# Designing a nanobody against an archaeal HEPN domain-containing protein

The target is a HEPN domain-containing protein from Archaea: MDRVDYHLAEADERLETARILLDHKRPKDAIGRAYYAMYHAARAILLTRDISPRTHKGLIQKFGEVFVKTELVSKKYSVLLSKAESLREMADYDVIHKFTMEEAEVIVSDADKFIEKIEKILEKEG

The starting nanobody, numbered sequentially along its chain, is: QVQLVESGGGLVQAGGSLRLSCAVSGRIFYNYAIGWFRQAPGKEREFVATIIWRDGGTLYADSVKGRFTISRDTAKNMVFLQMNSLKIEDTALYYCAVGRARYIPGLVAPEEYDYWGQGTQVTVSS

Here is the predicted structure of the unmutated complex.
């Protein structure tokens, strides 16, 4: 399994875990997994450009630079990725904040759309 | 892009068997569903069966349960539909299609599938 395929498999697994967590009414945990699904999909496509950021912020920045600035994807996909990272960070550190099922369902839906866009680019490129 | 080529259709007597094949080109993602639909003249496309690429999970239309079996060969990027105990009402143009396994019960709907083959004719005679 090459590194691109590895990250795509991780993205799929994280998204399925997020869905299971939603089914069990665990919105905080579902948000975290949804972000990591998007993270792995972004890593997969950046690897096709020989780019391997070492930090979450670096990954988001390079995704914007490589795919949004070049108009391969609309700005909304960089916003989805950045929004998900911020919510994951809040879920990790803000023990008082209560996440709703509606919020978690939106983020999991966003992750699905993000991953689908990545897959469509990879389908087009071969 | 993903391309699908069906084969194995033909003329068969009622009670007989046929095996349809679907060759899938391009990258197949783990969250893909690869399914069979059929269309008789003057009717809408009807769901037959689908298989989830990741784990081989299957879904069947009630009208074909126990008679049809869907399977996959991940090494060859192929999906098969084994059709046994064929009835005259199974006569149709059979299509292979690829969609995403977002919500498994929704995979009975043709609009959930993004890529379609050209179809292979199955004609069941008395």
């Amino acid at each position: 399994m090459d590194r691109v395929d590895y990250h795509l498999a991780e993205a799929d697994e994280r998204l399925e875990t997020a869905r299971i967590l939603l089914d069990h009414k665990r919105p905080k945990d579902a948000i975290g997994r949804a972000y990591y699904a998007m993270y792995h999909a972004a890593r997969a496509i950046l690897l096709t450009r020989d780019i391997s950021p070492r930090t979450h912020k670096g990954l988001i920045q390079k995704f914007g630079e490589v795919f949004v600035k070049t108009e391969l994807v609309s700005k909304k996909y960089s916003v989805l990725l950045s929004k998900a990272e911020s919510l994951r960070e809040m879920a990790d550190y803000d023990v008082i904040h209560k996440f709703t099922m509606e919020e978690a369902e939106v983020i999991v839906s966003d992750a699905d759309k993000f991953i689908e866009k990545i897959e469509k680019i990879l389908e087009k490129e071969g | 892009q993903v391309q699908l080529v069906e084969s194995g259709g033909g003329l068969v007597q009622a009670g007989g068997s046929l095996r349809l094949s679907c060759a899938v080109s391009g990258r197949i993602f783990y969250n893909y569903a690869i399914g069979w639909f059929r269309q008789a003249p003057g009717k809408e496309r009807e769901f037959v069966a689908t298989i989830i690429w990741r784990d081989g999970g299957t879904l069947y239309a009630d009208s074909v349960k126990g008679r049809f079996t869907i399977s996959r060969d991940t090494a060859k990027n192929m999906v098969f539909l084994q059709m046994n105990s064929l009835k005259i009402e199974d006569t149709a143009l059979y299509y292979c299609a690829v969609g995403r396994a977002r919500y498994i019960p929704g995979l009975v709907a043709p609009e959930e599938y993004d890529y379609w083959g050209q179809g292979t004719q199955v004609t069941v005679s008395s």

All structures here are computed models, and the binding outcomes are predictions drawn from them rather than measurements.

## CDR3 position 102 and the CDR1 aromatics

Round 1 makes R102L in the binder's CDR3, trading a positive charge for a hydrophobic side chain. The starting design has no reliable pose, so Arg102 has no assignable partners. Predicted affinity is lower. The variant's placement is just as uncertain, so contacts cannot explain the drop.

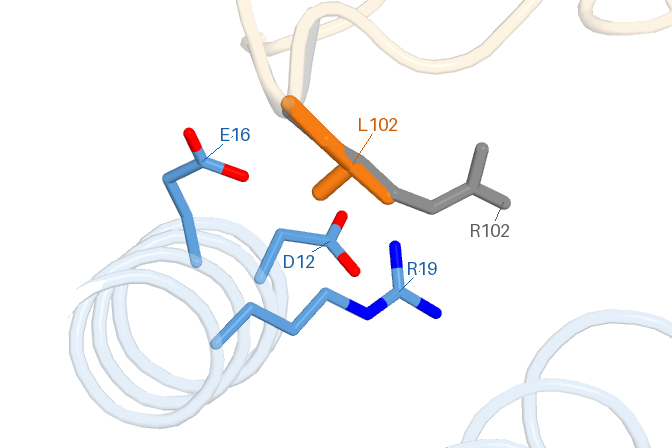
R102L near target Asp12, Glu16 and Arg19, with the old binder overlaid on the new pose, the old side chain gray, the new one orange and target residues blue. Throughout, dashed lines are the polar contacts of just the one model drawn; a bond that most other predictions lack is treated as absent in the text.

Round 2 changes three CDR1 aromatics with F29Y, Y30Q and Y32Q, making the loop more polar. Predicted affinity falls relative to the start. With no dependable pose before or after, the loss cannot be traced to a contact or to a single replacement.

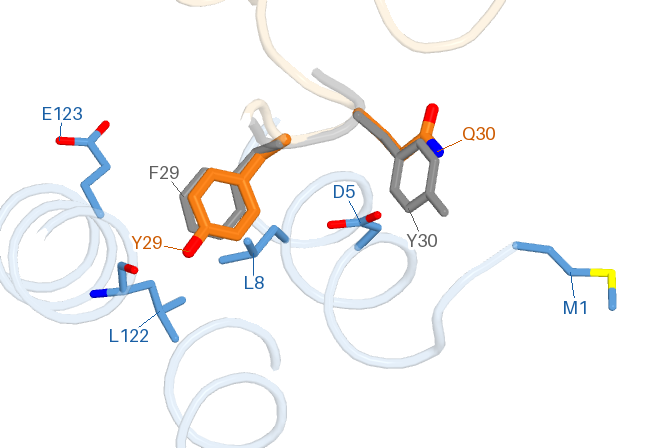
F29Y and Y30Q in overlay, near target Met1, Asp5, Leu8, Leu122 and Glu123.

Round 3 tries Y32K, putting a flexible, positive side chain in place of a ring. Predicted affinity is about the same, and the binding mode remains unresolved. Tyr32 stays.

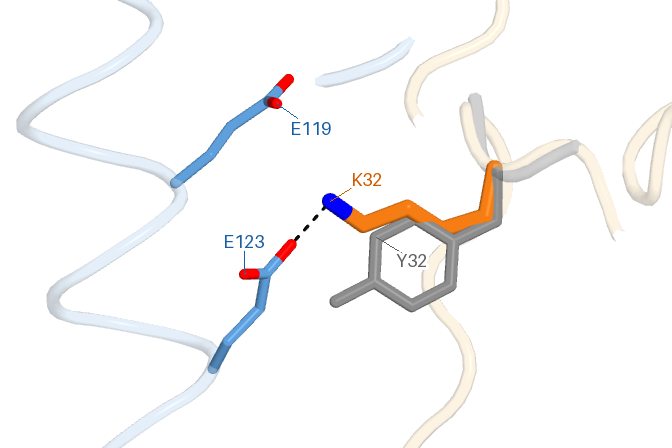
Y32K in overlay, near target Glu119 and Glu123.

Round 4 returns to CDR3 with R102N, a short, neutral amide. This is predicted to destabilize the complex. The pose is still unclear, but since leucine also loses here, arginine's charge or reach may matter.

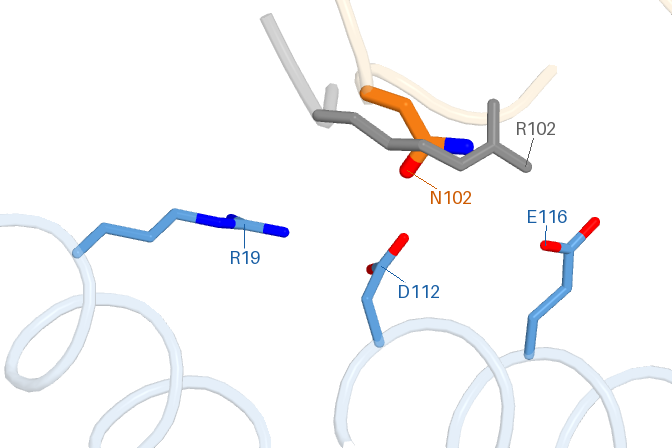
R102N with target Arg19, Asp112 and Glu116.

In round 5, F29V shrinks a CDR1 ring to a small, branched side chain. Predicted affinity is lower. Lost hydrophobic surface could be the cause, though no trustworthy pose supports that.

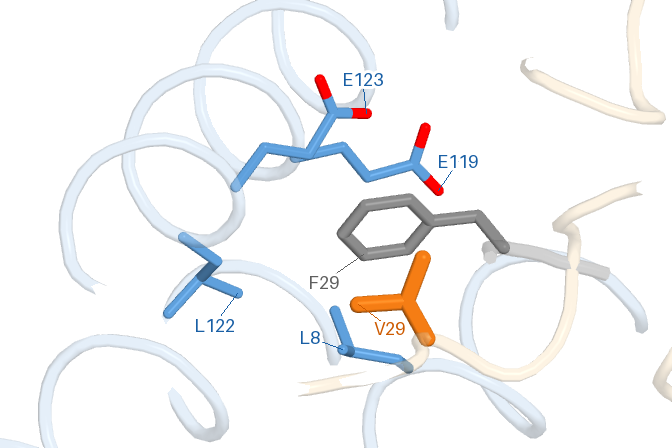
F29V with target Leu8, Glu119, Leu122 and Glu123.

## CDR1 position 31 and the neighboring loops

Round 6 combines R27S and N31P in CDR1 with R102L, removing positive charge and constraining the backbone. Predicted affinity falls. The pose remains uncertain, and because R102L loses on its own, little can be said about the other replacements.

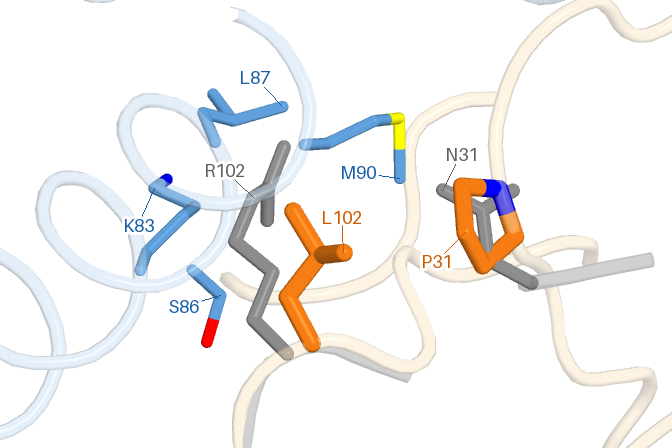
R102L and N31P in overlay, near target Lys83, Ser86, Leu87 and Met90.

Round 7 introduces small hydroxyl side chains through N31S, R100T and R102S. The set is predicted to destabilize the complex. Losing CDR3 arginines may contribute, but there are no credible contacts to check.

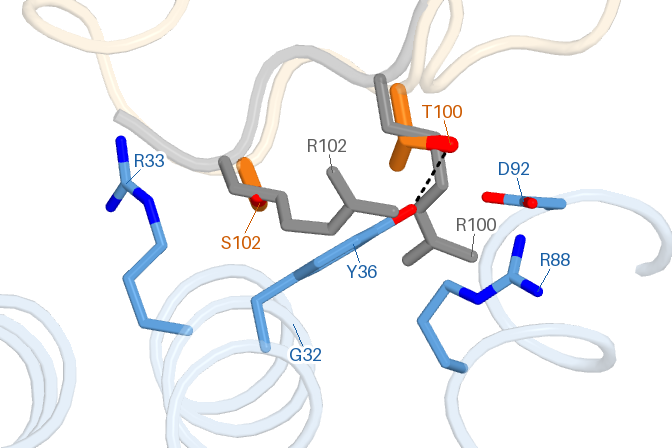
R100T and R102S in overlay, near target Gly32, Arg33, Tyr36, Arg88 and Asp92.

Round 8 tests N31L, exchanging an amide for a hydrophobic group of similar shape. Predicted affinity is lower, with no settled pose to show why.

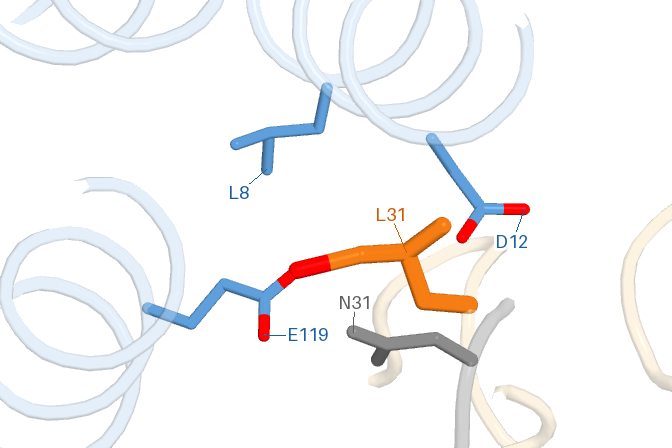
N31L with target Leu8, Asp12 and Glu119.

Round 9 puts a longer, more flexible side chain there with N31M. Predicted affinity falls, again without a clear pose. Position 31 may prefer something small and polar. The starting nanobody remains the best design so far.

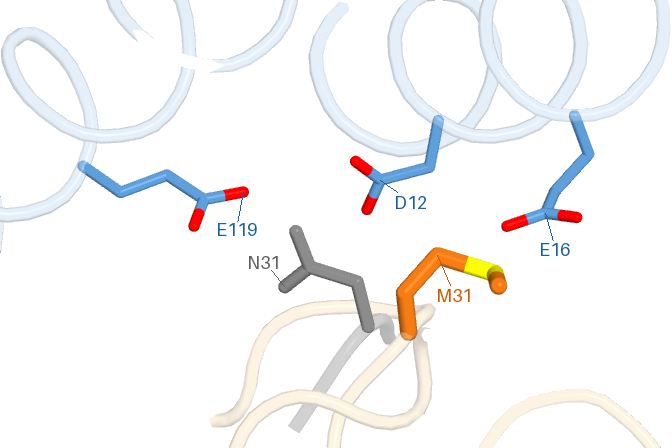
N31M with target Asp12, Glu16 and Glu119.

Round 10 makes Y30I in CDR1, G57R in CDR2 and Y103R in CDR3, at positions with no established partners. Predicted affinity is much higher, and all three are carried forward in the best design so far.

The model now has a well-defined pose against the target's helices. Binder Ile30 rests on target Asp5 and Ala9, while Arg103 forms salt bridges with target Asp112 and Glu116. Binder Arg57 makes no consistent contact. Compact packing and charge pairing with an acidic surface plausibly explain the gain, but this round cannot divide the credit.

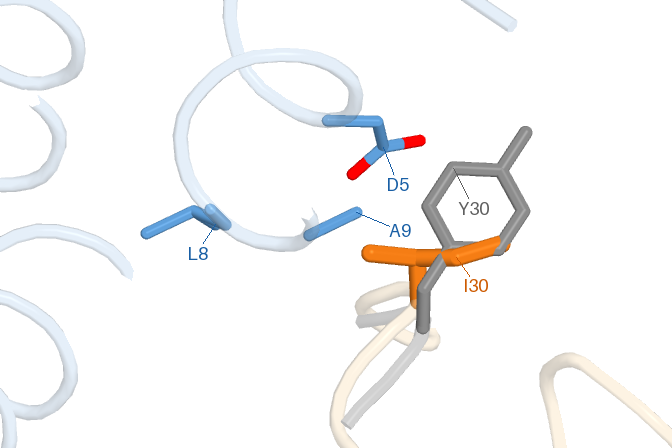
Y30I in overlay, near target Asp5, Leu8 and Ala9.

Round 11 applies N31T to this design, where Asn31 lies against target Glu119 and hydrogen bonds to it. Predicted affinity is essentially unchanged, so the replacement is not kept. Thr31 touches target Leu8 and Asp12 instead, and binder Arg54 gains a salt bridge with target Glu13. These gains may simply offset the lost hydrogen bond.

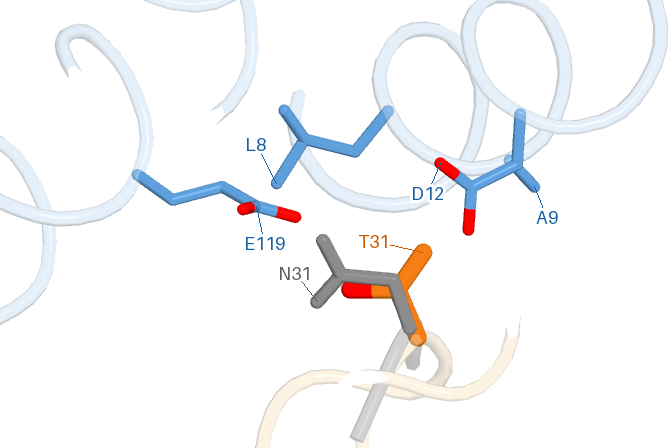
N31T with target Leu8, Ala9, Asp12 and Glu119.

## CDR1 positions 27 to 30

Round 12 combines R27V and I30L with D114Q in CDR3. Beforehand, Arg27 forms salt bridges with target Asp2 and Asp5, Ile30 contacts target Asp5 and Ala9, and Asp114 sits near the like charge of target Glu116. Predicted affinity falls sharply, and the defined pose is lost. Neutralizing Asp114 should ease repulsion, so the lost salt bridges or the altered shape at position 30 seem likelier causes, though neither is isolated.

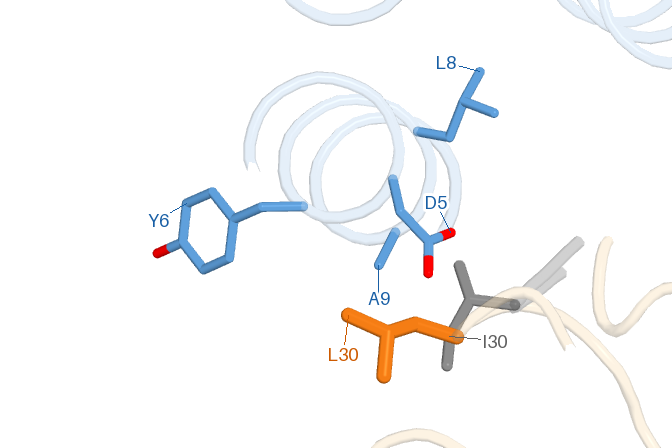
I30L with target Asp5, Tyr6, Leu8 and Ala9.

Round 13 makes F29L, replacing a ring that lies against target Leu8, Leu122 and Glu123. The change is predicted to stabilize the complex, giving a new best design so far.

Leu29 meets target Glu119, Leu122 and Glu123, and other contacts shift. Binder Arg27 gives up its salt bridges and touches target Gly126, Asn31 reaches target Asp12, and Arg54 pairs with target Glu13. Leucine may let the loop settle better while retaining reach that valine lacks, although valine was tested only in the starting design.

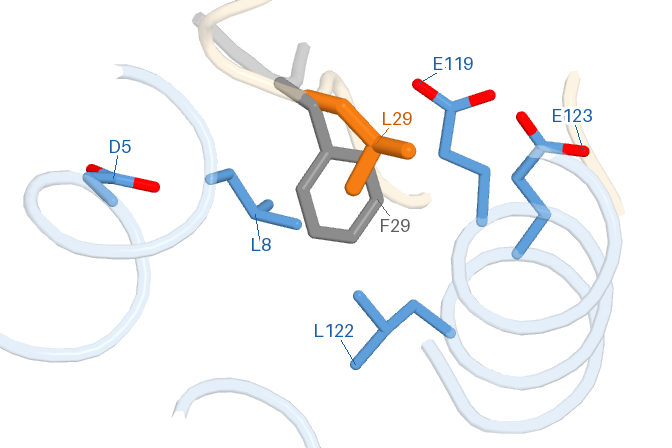
F29L with target Asp5, Leu8, Glu119, Leu122 and Glu123.

Round 14 tries R27M, L29R and I30G. At this point Arg27 touches target Leu122 and Gly126, Leu29 has the contacts just described, and Ile30 covers target Met1, Asp5 and Ala9. Predicted affinity is far lower.

Arg29 looks well connected, with salt bridges to target Asp2 and Asp5, broad packing and a backbone hydrogen bond to target Glu123. Met27 still touches target Gly126. However, Gly30 only grazes the surface, Asn31 leaves target Asp12, and Tyr32 loses its hold on target Glu123. Lost packing and a more flexible loop may outweigh the new charge pairs, though no single replacement can be blamed.

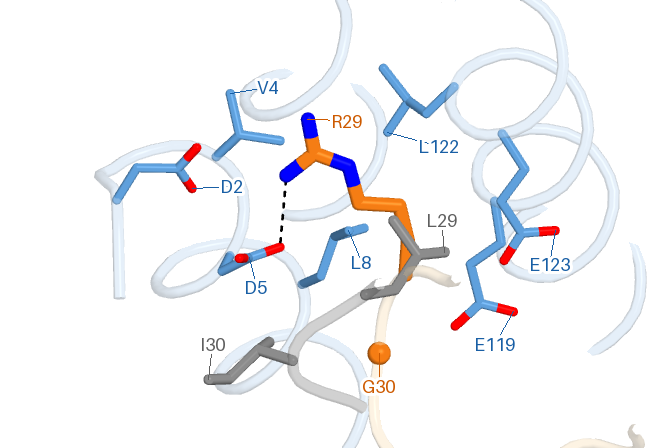
L29R and I30G with target Asp2, Val4, Asp5, Leu8, Glu119, Leu122 and Glu123.

## The CDR3 arginines and CDR1 position 31

Round 15 makes R103L, replacing the arginine that pairs with target Asp112 and Glu116. This is predicted to destabilize the complex severely. Leu103 finds no lasting partner, and new packing of binder Arg100 against target Glu116 does not compensate. The salt bridges probably account for much of Arg103's value.

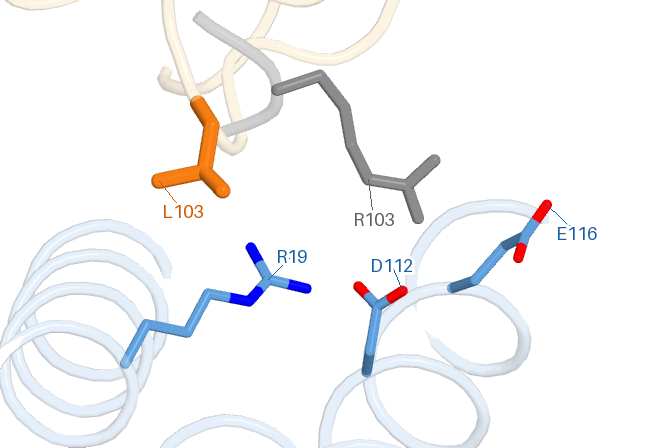
R103L with target Arg19, Asp112 and Glu116.

Round 16 tests its neighbor with R102I. Arg102 lies against target Asp12 and Ile115 and forms salt bridges with target Asp12, Asp112 and Glu119. Predicted affinity falls.

Ile102 contacts target Asp12, Leu15 and Glu16, with a backbone hydrogen bond to target Arg19. Binder Arg100 switches from target Glu123 to Asp112 and Glu116, while Arg103 loses its bridge to Asp112. Packing apparently cannot substitute for a charge that links acidic residues from both ends of the target chain.

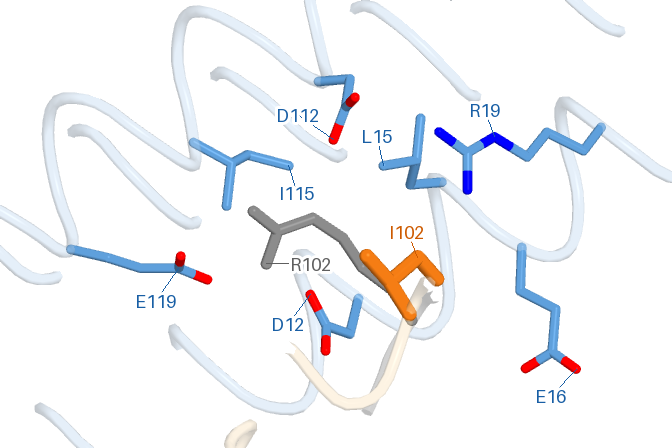
R102I with target Asp12, Leu15, Glu16, Arg19, Asp112, Ile115 and Glu119.

Round 17 tries N31T on the design from round 13, where Asn31 touches target Asp12 and hydrogen bonds to target Glu119. Predicted affinity rises, and the replacement joins the best design so far.

Thr31 keeps those interactions and adds target Leu8, although binder Arg54 loses contact with target Ala9. Threonine offers both a methyl for packing and a hydroxyl for hydrogen bonding. In round 11 it loses the bond to Glu119, so Leu29 may position the loop to allow both.

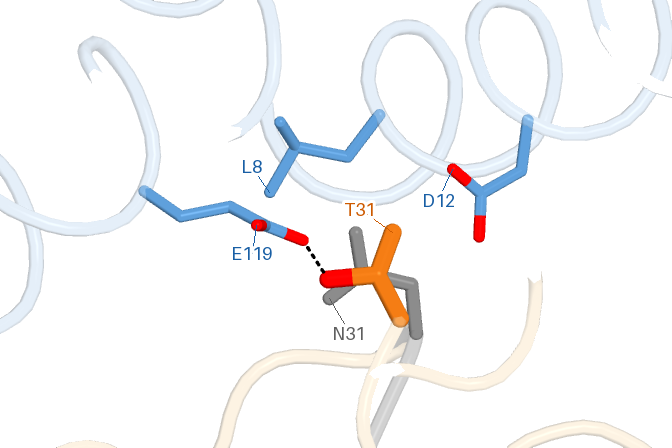
N31T with target Leu8, Asp12 and Glu119.

Round 18 makes R103H, at the arginine bridging target Asp112 and Glu116. Predicted affinity is lower, so arginine stays. His103 merely brushes target Arg19, probably because it is too short and too seldom charged to maintain the salt bridges.

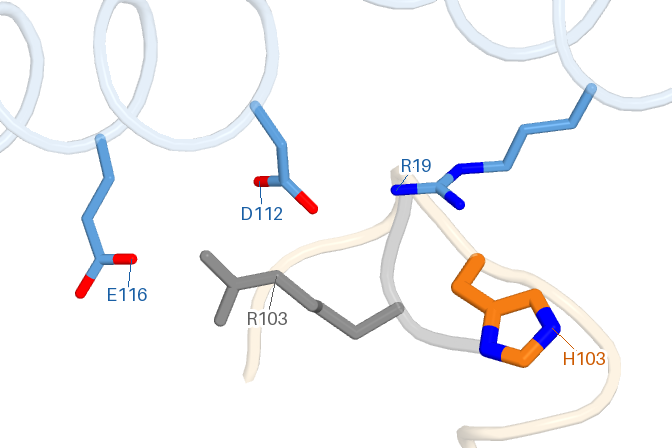
R103H with target Arg19, Asp112 and Glu116.

## The whole interface

The best design overall comes from round 17 and carries F29L, Y30I, N31T, G57R and Y103R. Its modeled interface is confident, and its predicted affinity is far higher than at the start.

Its sequence is: QVQLVESGGGLVQAGGSLRLSCAVSGRILITYAIGWFRQAPGKEREFVATIIWRDGRTLYADSVKGRFTISRDTAKNMVFLQMNSLKIEDTALYYCAVGRARRIPGLVAPEEYDYWGQGTQVTVSS

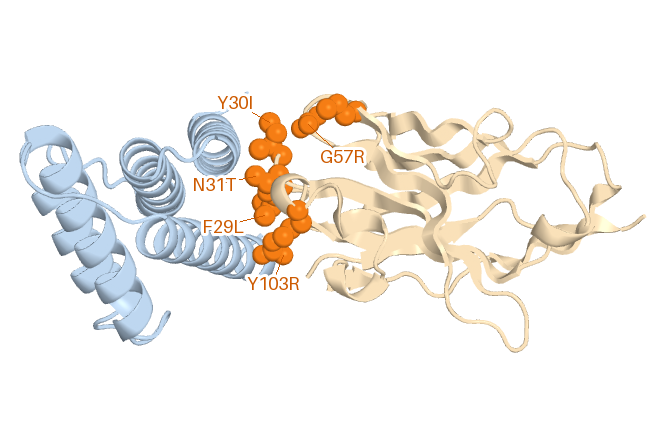
The final complex, with the target pale blue, the binder pale orange and side chains that differ from the start as orange spheres.

The predictions favor long, positive CDR3 side chains against this target's acidic helices. Binder Arg103 pairs with target Asp112 and Glu116, and Arg102 with target Asp12, Asp112 and Glu119. Binder Arg100 also bridges target Glu119 and Glu123, though it is never tested alone.

In CDR1, they favor close packing by medium-sized aliphatic side chains: leucine at 29 against target Leu122, and isoleucine at 30 over target Met1, Asp5, Leu8 and Ala9. Alongside Leu29, threonine suits position 31 by combining packing with a hydrogen bond. Binder Tyr32 and Tyr115 add hydrogen bonds to target Glu123, while Arg57 has no demonstrated role.

The models argue against neutral side chains at 102 or 103, larger hydrophobic ones at 31 (at least in the starting design), and giving up CDR1 packing for extra salt bridges.